The starting design is an antibody Fv modelled against a bacterial ankyrin repeat domain-containing protein, with its VH and VL loops spread over several helices and the loops between them.

Target sequence: MSGGKDINEALMDAAADCNVEEVKRCLEQGADPNYFHPVGDNHMQPTTPLRLLMFRLSDSLLEDHHFPKLAEIAKLLLKYGADPKPALEIAEHRYGKYDPHAKGPFMDVWHIIANATEEQ

Starting design: VH: QVQLQQPGTDLVKPGASVKLSCKASGYNFTNLNIHWVKQRPGQGLEWIGNIFNAIDTINQNEKFKNKATLTVDKSSSTAYMHLSSLTSEDSAVYYCAIEGEFYLYWGQGTTLTVSS VL: DIVMTQSQKFMSTSVGDRVSVTCKASQNIESNVAWYQQKPGQSPKALIYSASSRYSGVPDRFTGSGSGTDFTLTISDVQSEDLTEYFCEQNLALPFTFGGGTKLEIK

In silico complex, binder last:
Amino acid sequence: MSGGKDINEALMDAAADCNVEEVKRCLEQGADPNYFHPVGDNHMQPTTPLRLLMFRLSDSLLEDHHFPKLAEIAKLLLKYGADPKPALEIAEHRYGKYDPHAKGPFMDVWHIIANATEEQ
Amino acid sequence: QVQLQQPGTDLVKPGASVKLSCKASGYNFTNLNIHWVKQRPGQGLEWIGNIFNAIDTINQNEKFKNKATLTVDKSSSTAYMHLSSLTSEDSAVYYCAIEGEFYLYWGQGTTLTVSS
Amino acid sequence: DIVMTQSQKFMSTSVGDRVSVTCKASQNIESNVAWYQQKPGQSPKALIYSASSRYSGVPDRFTGSGSGTDFTLTISDVQSEDLTEYFCEQNLALPFTFGGGTKLEIK
């Protein structure tokens, strides 16, 4: 019987909501930054927190204030050990080839994630 | 309120070219991700390509590589699709659509008729 | 390209019935499916995203299910306004691709 929200599910919801403070809280409490949300439980797309961020970037209704929050969430997830590679694969599938010279708030988030692979 | 405005109809001769427009209003054009989709009766829906302003990127379905050219005028918040060398196969409804979180929000479409 | 197949082009049903429209992907697309309703002379309108999530304002009688390759749109208590066409879409990867459509008709 589930009585409350799992910390990994809370992390996923916080990331989807661009809630930086809640993401930080979940990670500090041991949420898995590579948690793969299972299919069929809440009808949520099967994905990881960092992949979810890449999907969020496609939303044409995002406002300017969302991008710094998404960038901060990406940094937090990476700091706690999120694997950037699955997110970069989704980005290529959805947005085309990565351009390391491209600029803008969207690209700030993509650069954060892409640069994590270069440091490995 | 966010709206996509497309002209309702266009009638053109075979061999000509046409430039279809899609004006986005009530929307942050900087993060515009506009898709174009072709619909012919009995042929279903075909994705033509998209313009993703946030990264100045255009992606096109290979099927339409030599048929359609996608452009954007940021100053007027208008996306364009240029169709060249028109044939009867190009008679269709052409939709622009913006990408929401995990779905498309569609314009009303432009009905293009290519007739001799 | 990922092929989306709606094997039934037409389905007969009656007001008040329960009907299921199916969609099959040529490869695993996880839950990256949207369902659209299209009435004659109108543009497609979103019903379901992420395989099972209802778009805002969509009646509870519309439910989506499935993952991987097999997806279903179910309409319970069919209403007369539901007798129109339905498309699935995969949005995992470009090019986005669509099923051929299923028209619901009066039995």

All structures here are computed, and each change in binding reflects how a prediction rates that variant's interface, with nothing measured. Numbering is sequential along each chain. Binder residues carry VH or VL, and unprefixed residues belong to the target.

VH E99 sits at the centre, hydrogen bonding to S58 and S60 and forming a salt bridge with R94. The first VH loop follows the target from D59 to F67, while VH F52, VH A54 and VH I55 cover a hydrophobic patch of Y95, F106 and M107. The third VL loop lies against H93 and R94, and VL E30 pairs with R51. This design is the first baseline, and mutations carry forward only when a design improves on the baseline.

Design 1 combines VH Y27S, VH F52W and VL N91M, and predicted affinity is about unchanged. Tryptophan keeps the contacts with Y95 and F106 and reaches L57 and S58, but serine gives up the tyrosine's packing on S60 and L61. The gain and loss may cancel. VL 91 bonds to R94 through its backbone, which methionine also does.

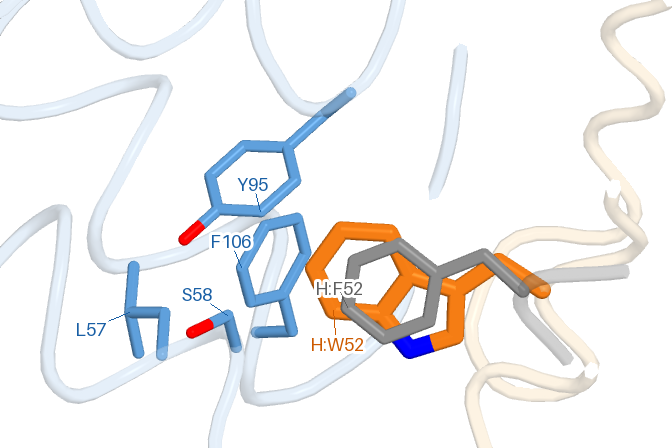
VH F52W beside L57, S58, Y95 and F106, with the old side chain gray, the new one orange and target residues blue. Here and below, any dashes link polar atoms that lie close in one sampled model; only those that persist from model to model count as bonds in the text.

With VH N28R and VL A93P, design 2 comes out behind in the prediction. VH N28 hydrogen bonds to D64, whereas arginine finds no stable partner despite its complementary charge, perhaps because it is too long. Proline also loses most of the alanine's contact with H93.

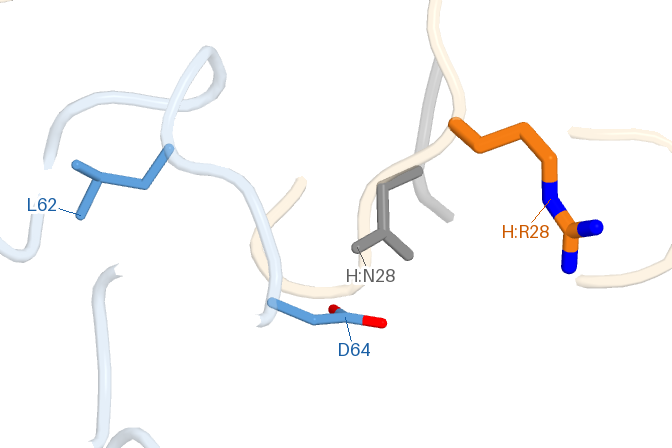
VH N28R with target residues L62 and D64.

Design 3 carries VH N33R, VH N59S and VH E99P, and predicted affinity falls sharply. The Fv can no longer be placed reliably, so its new contacts are unknown. VH E99P is a plausible cause: proline has neither a carboxylate for R94 nor a backbone NH, and it could distort the segment that bonds to S60. The bulky arginine at VH 33, another S60 partner, may contribute.

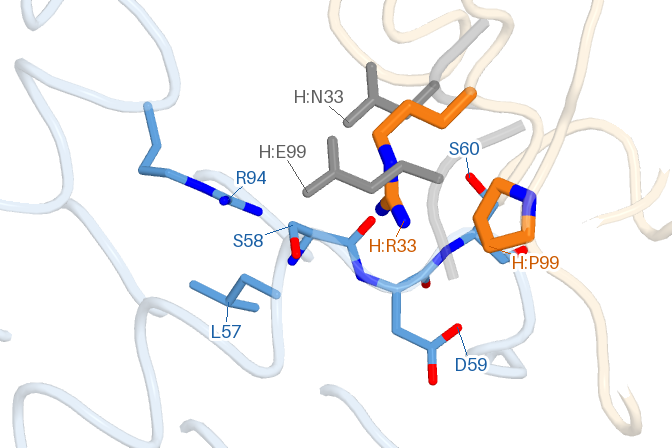
VH E99P and VH N33R laid onto the baseline pose, near S58, D59, S60 and R94.

VH E101L and VL F96T leave the modelled interaction about as strong in design 4. Leucine trades a salt bridge with R56 for packing on F55 and R56, and removes a negative charge close to D59, which may offset the loss. Threonine lets go of R94, suggesting that the ring of VL F96 is dispensable in this combination.

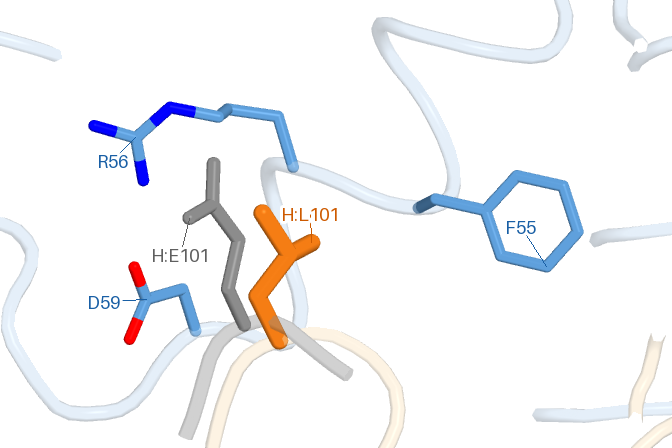
VH E101L among target residues F55, R56 and D59.

Design 5 pairs VH I98L with VL N91E, and predicted affinity is lower. Both positions keep their contacts, with S60 and R94 respectively, so these do not explain the result. The losses lie elsewhere, between VH N28 and D64, VH F102 and F55, and VL N32 and Q45, which may reflect a small shift in how the Fv sits.

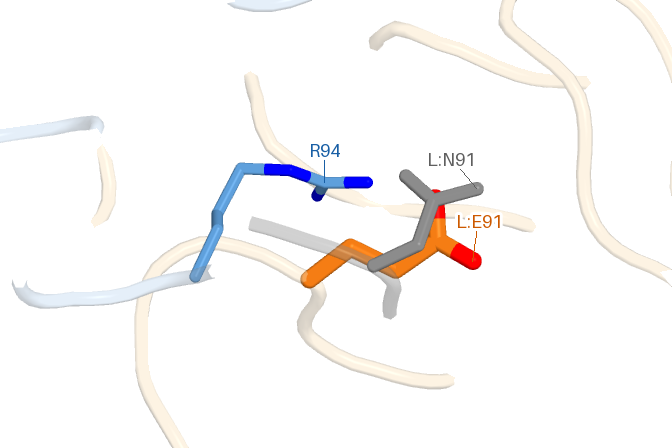
VL N91E next to the target's R94.

In design 6, VH I55F and VH T57K make the modelled interaction stronger. Phenylalanine retains the isoleucine's contacts with F106 and M107 and extends to W110, plausibly because a broad ring covers this hydrophobic patch better. Lysine rests on G96, where threonine only grazed Y95. VH N31 also exchanges its hydrogen bond to D59 for bonds to the L62 backbone and D64. The two mutations are not tested apart, and both enter the baseline.

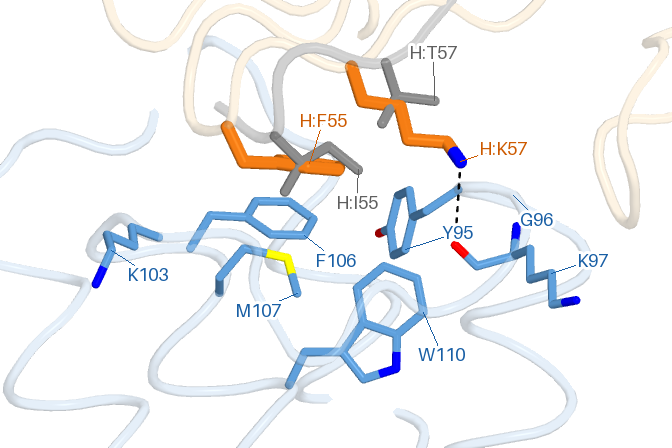
VH I55F and VH T57K with Y95, G96, F106, M107 and W110.

Design 7 adds VH I34L, VH F102Y and VL N32F, and predicted affinity rises. The clearest change is at VL 32, where a hydrogen bond to Q45 gives way to packing on Q45, F55 and I90, a largely nonpolar surface that should suit a ring. VH Y102 keeps the phenylalanine's contacts, VH 34 stays off the target, and VH N33 gains a bond to the S58 backbone. No mutation can be credited alone, and all three carry forward.

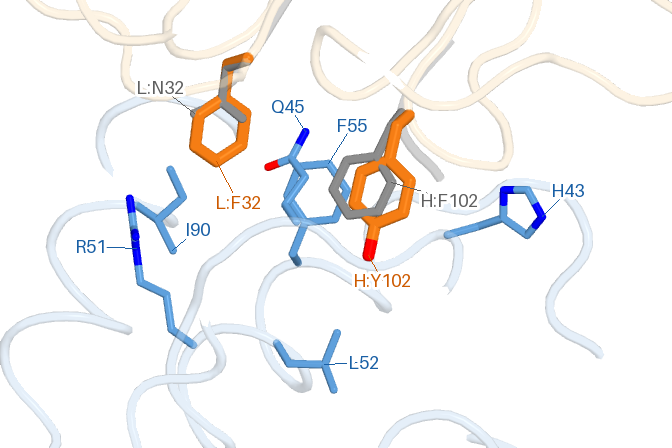
VL N32F and VH F102Y near target residues H43, Q45, F55 and I90.

VH I98P, VL L92I and VL L94W put design 8 behind the baseline in the prediction. Tryptophan packs against R94 and Y95 but loses the main-chain hydrogen bond between VL L94 and H93, as though its bulk displaces the loop. Proline largely withdraws from S60, and VH N59 loses a bond it makes to the Y95 backbone in the baseline. VL 92 stays on I90.

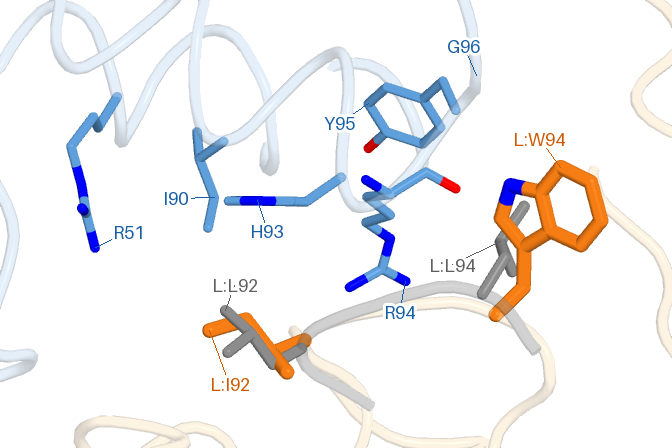
VL L94W and VL L92I alongside I90, H93, R94 and Y95.

Design 9 introduces VH N28Q, VL E30Q and VL S31Q, and the modelled interaction gets weaker. VH Q28 lies against E63 instead of bonding to D64, and the salt bridge from VL 30 to R51 becomes a hydrogen bond from a neutral side chain. VL Q31 gains contact with Q45 and P46, apparently too little to compensate.

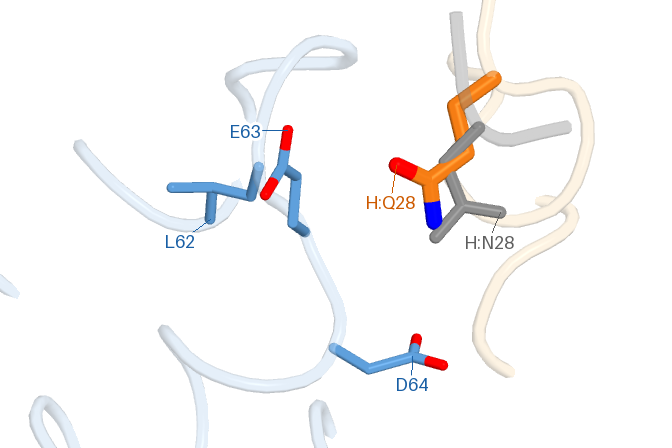
VH N28Q beside L62, E63 and D64.

For design 10, with VH I98P, VL L94R and VL F96Y, predicted affinity is far lower. Arginine loses both the backbone bond to H93 and the packing on R94, and only skims the stretch from E92 to G96. Repulsion from R94 may add to the cost. Proline again loosens the contact with S60, while VL 96 remains marginal with either ring.

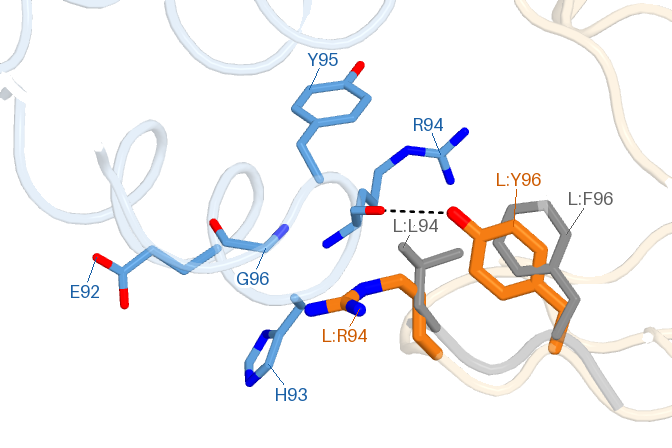
VL L94R and VL F96Y with the target stretch from E92 to G96.

Design 11 makes the mutations VH N31T, VH K57L and VL L94F, and comes out far behind in the prediction. Phenylalanine stays against R94 but loses the H93 backbone bond, and the bond from VH N59 to Y95 goes too. VH 57 is peripheral before and after. Threonine keeps the asparagine's contacts and adds S60, so the visible losses point toward VL 94, although a hidden cost at VH 31 remains possible.

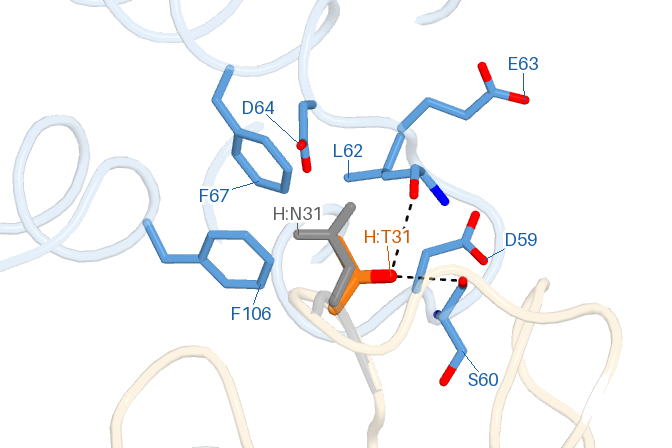
VH N31T among S60, L62, D64 and F67.

Design 12 brings VH N33F, VL R54S and VL L92Q, and predicted affinity falls. Phenylalanine gains packing on S58, Y95 and F106, but its side chain cannot hydrogen bond to the S58 backbone, and nearby VH N31 loses its bond to L62. Glutamine gives up the leucine's hydrophobic packing on I90, while serine loses only a faint contact with H43. Either the lost bonds or the lost packing could outweigh the new ring.

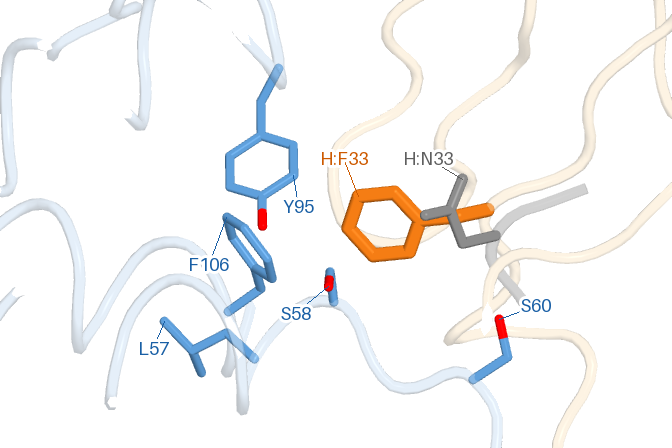
VH N33F with S58, S60, Y95 and F106.

With VH N31L, VH N33Y and VL N91E in design 13, the modelled interaction gets much weaker. The new VH side chains add packing, but the hydrogen bonds these positions made to S58, S60 and L62 disappear, as does the main-chain bond between VH E99 and S60. VL E91 keeps its bond to R94. Packing seems a poor substitute for polar partners along this target backbone.

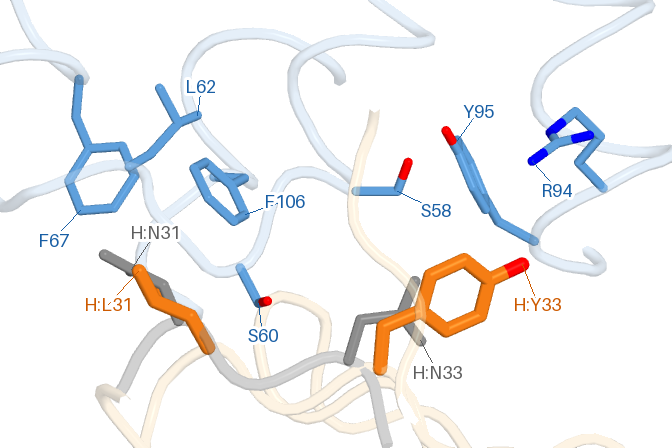
VH N31L and VH N33Y near S58, S60, L62, F67 and Y95.

Design 14 combines VH Y102L and VL L94Y, and predicted affinity falls steeply. Leucine holds on to F55 but no longer reaches Q45. Tyrosine at VL 94 bonds to the R94 backbone, yet loses the main-chain bond to H93, just as tryptophan, arginine and phenylalanine do. None of these is tested alone, but together they suggest that large side chains pull this loop out of position.

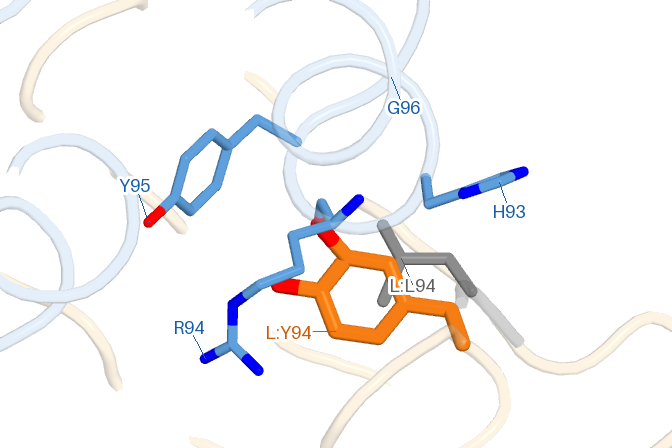
VL L94Y beside H93, R94, Y95 and G96.

VH N31S and VL E30G give design 15 a much lower predicted affinity. Glycine removes the salt bridge with R51 altogether and may make its loop more flexible. That fits the milder decline in design 9, where glutamine still bonds to R51. Serine keeps the bond to L62 and adds one to S60 but leaves F67, so it may share the responsibility.

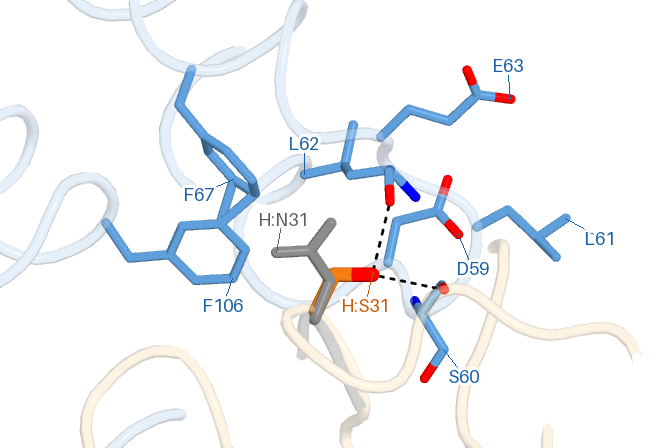
VH N31S with S60, L62, F67 and F106.

Design 16 carries VH F55Y, VH N59P and VL L94I, and comes out ahead in the prediction. Tyrosine covers F106, M107 and W110 as phenylalanine does. Proline replaces a bond to the Y95 backbone with packing on G96, and isoleucine, the same size as leucine, preserves both the H93 bond and the R94 contact. Elsewhere VH Y27 gains bonds to L61 and E63, while VH N28 loses D64 and VH N31 loses its bond to L62, so neither lost bond appears essential. All three mutations join the baseline.

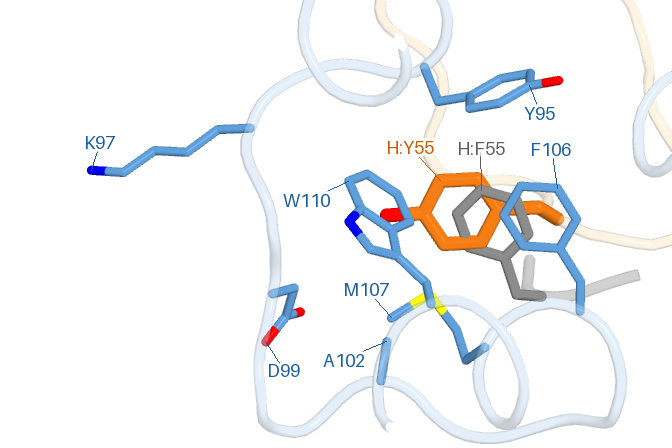
VH F55Y near Y95, F106, M107 and W110.

Design 17 applies the reversions VH P59N and VL I94L, and predicted affinity is lower. Asparagine leaves G96 and only brushes Y95, and VH Y103 loses contact with L61. Leucine makes the same contacts as isoleucine. Since VH Y55 is retained, at least one of VH P59 and VL I94 contributes to the baseline's advantage, and the contacts hint at the proline.

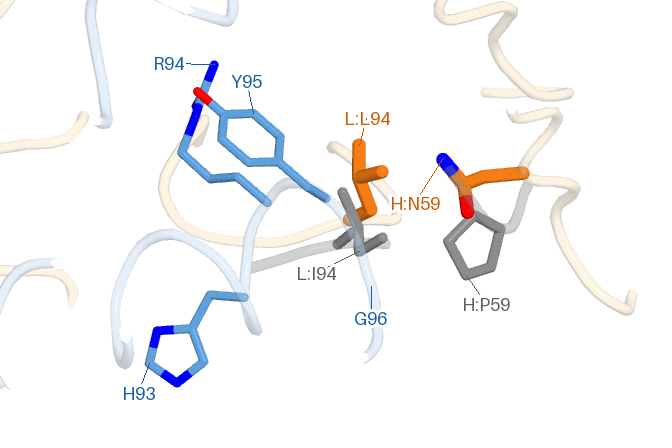
VL I94L and VH P59N with H93, R94, Y95 and G96.

Design 16 is the best overall, with a confidently modelled interface and far higher predicted affinity than the start. It carries VH I34L, VH I55Y, VH T57K, VH N59P, VH F102Y, VL N32F and VL L94I.

Final sequence: VH: QVQLQQPGTDLVKPGASVKLSCKASGYNFTNLNLHWVKQRPGQGLEWIGNIFNAYDKIPQNEKFKNKATLTVDKSSSTAYMHLSSLTSEDSAVYYCAIEGEYYLYWGQGTTLTVSS VL: DIVMTQSQKFMSTSVGDRVSVTCKASQNIESFVAWYQQKPGQSPKALIYSASSRYSGVPDRFTGSGSGTDFTLTISDVQSEDLTEYFCEQNLAIPFTFGGGTKLEIK

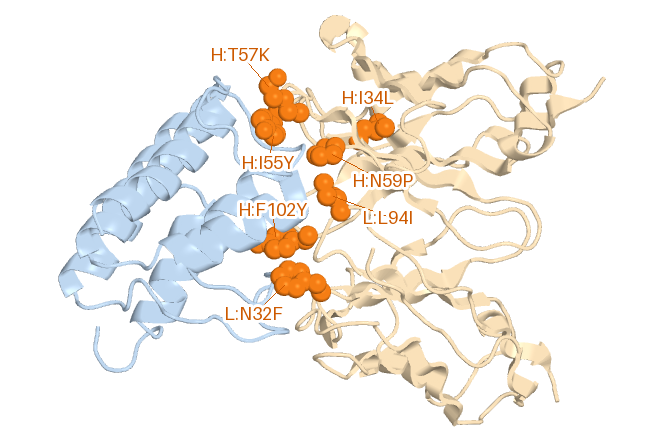
The whole final complex, with the target pale blue, the binder pale orange and side chains that differ from the start as orange spheres.

The predictions favor a binder that meets the target loop around S60 with hydrogen bonds and answers R94 and R51 with acidic side chains. That means keeping VH N31, VH N33, VH E99 and VL E30, since every design that changes one comes out behind, though always alongside other mutations. Around these polar contacts they favor an aromatic ring at VH 55 for F106, M107 and W110, another at VL 32 for F55 and I90, and a hydrophobic side chain at VL 92. At VL 94 they favor isoleucine or leucine, which preserve the backbone bond to H93, with isoleucine plus VH P59 the best pairing tried.

They argue against aromatics or arginine at VL 94, proline at VH 98 or VH 99, glutamate at VL 91, longer side chains at VH 28, and extra packing at VH 31 or VH 33 that comes at the cost of hydrogen bonds.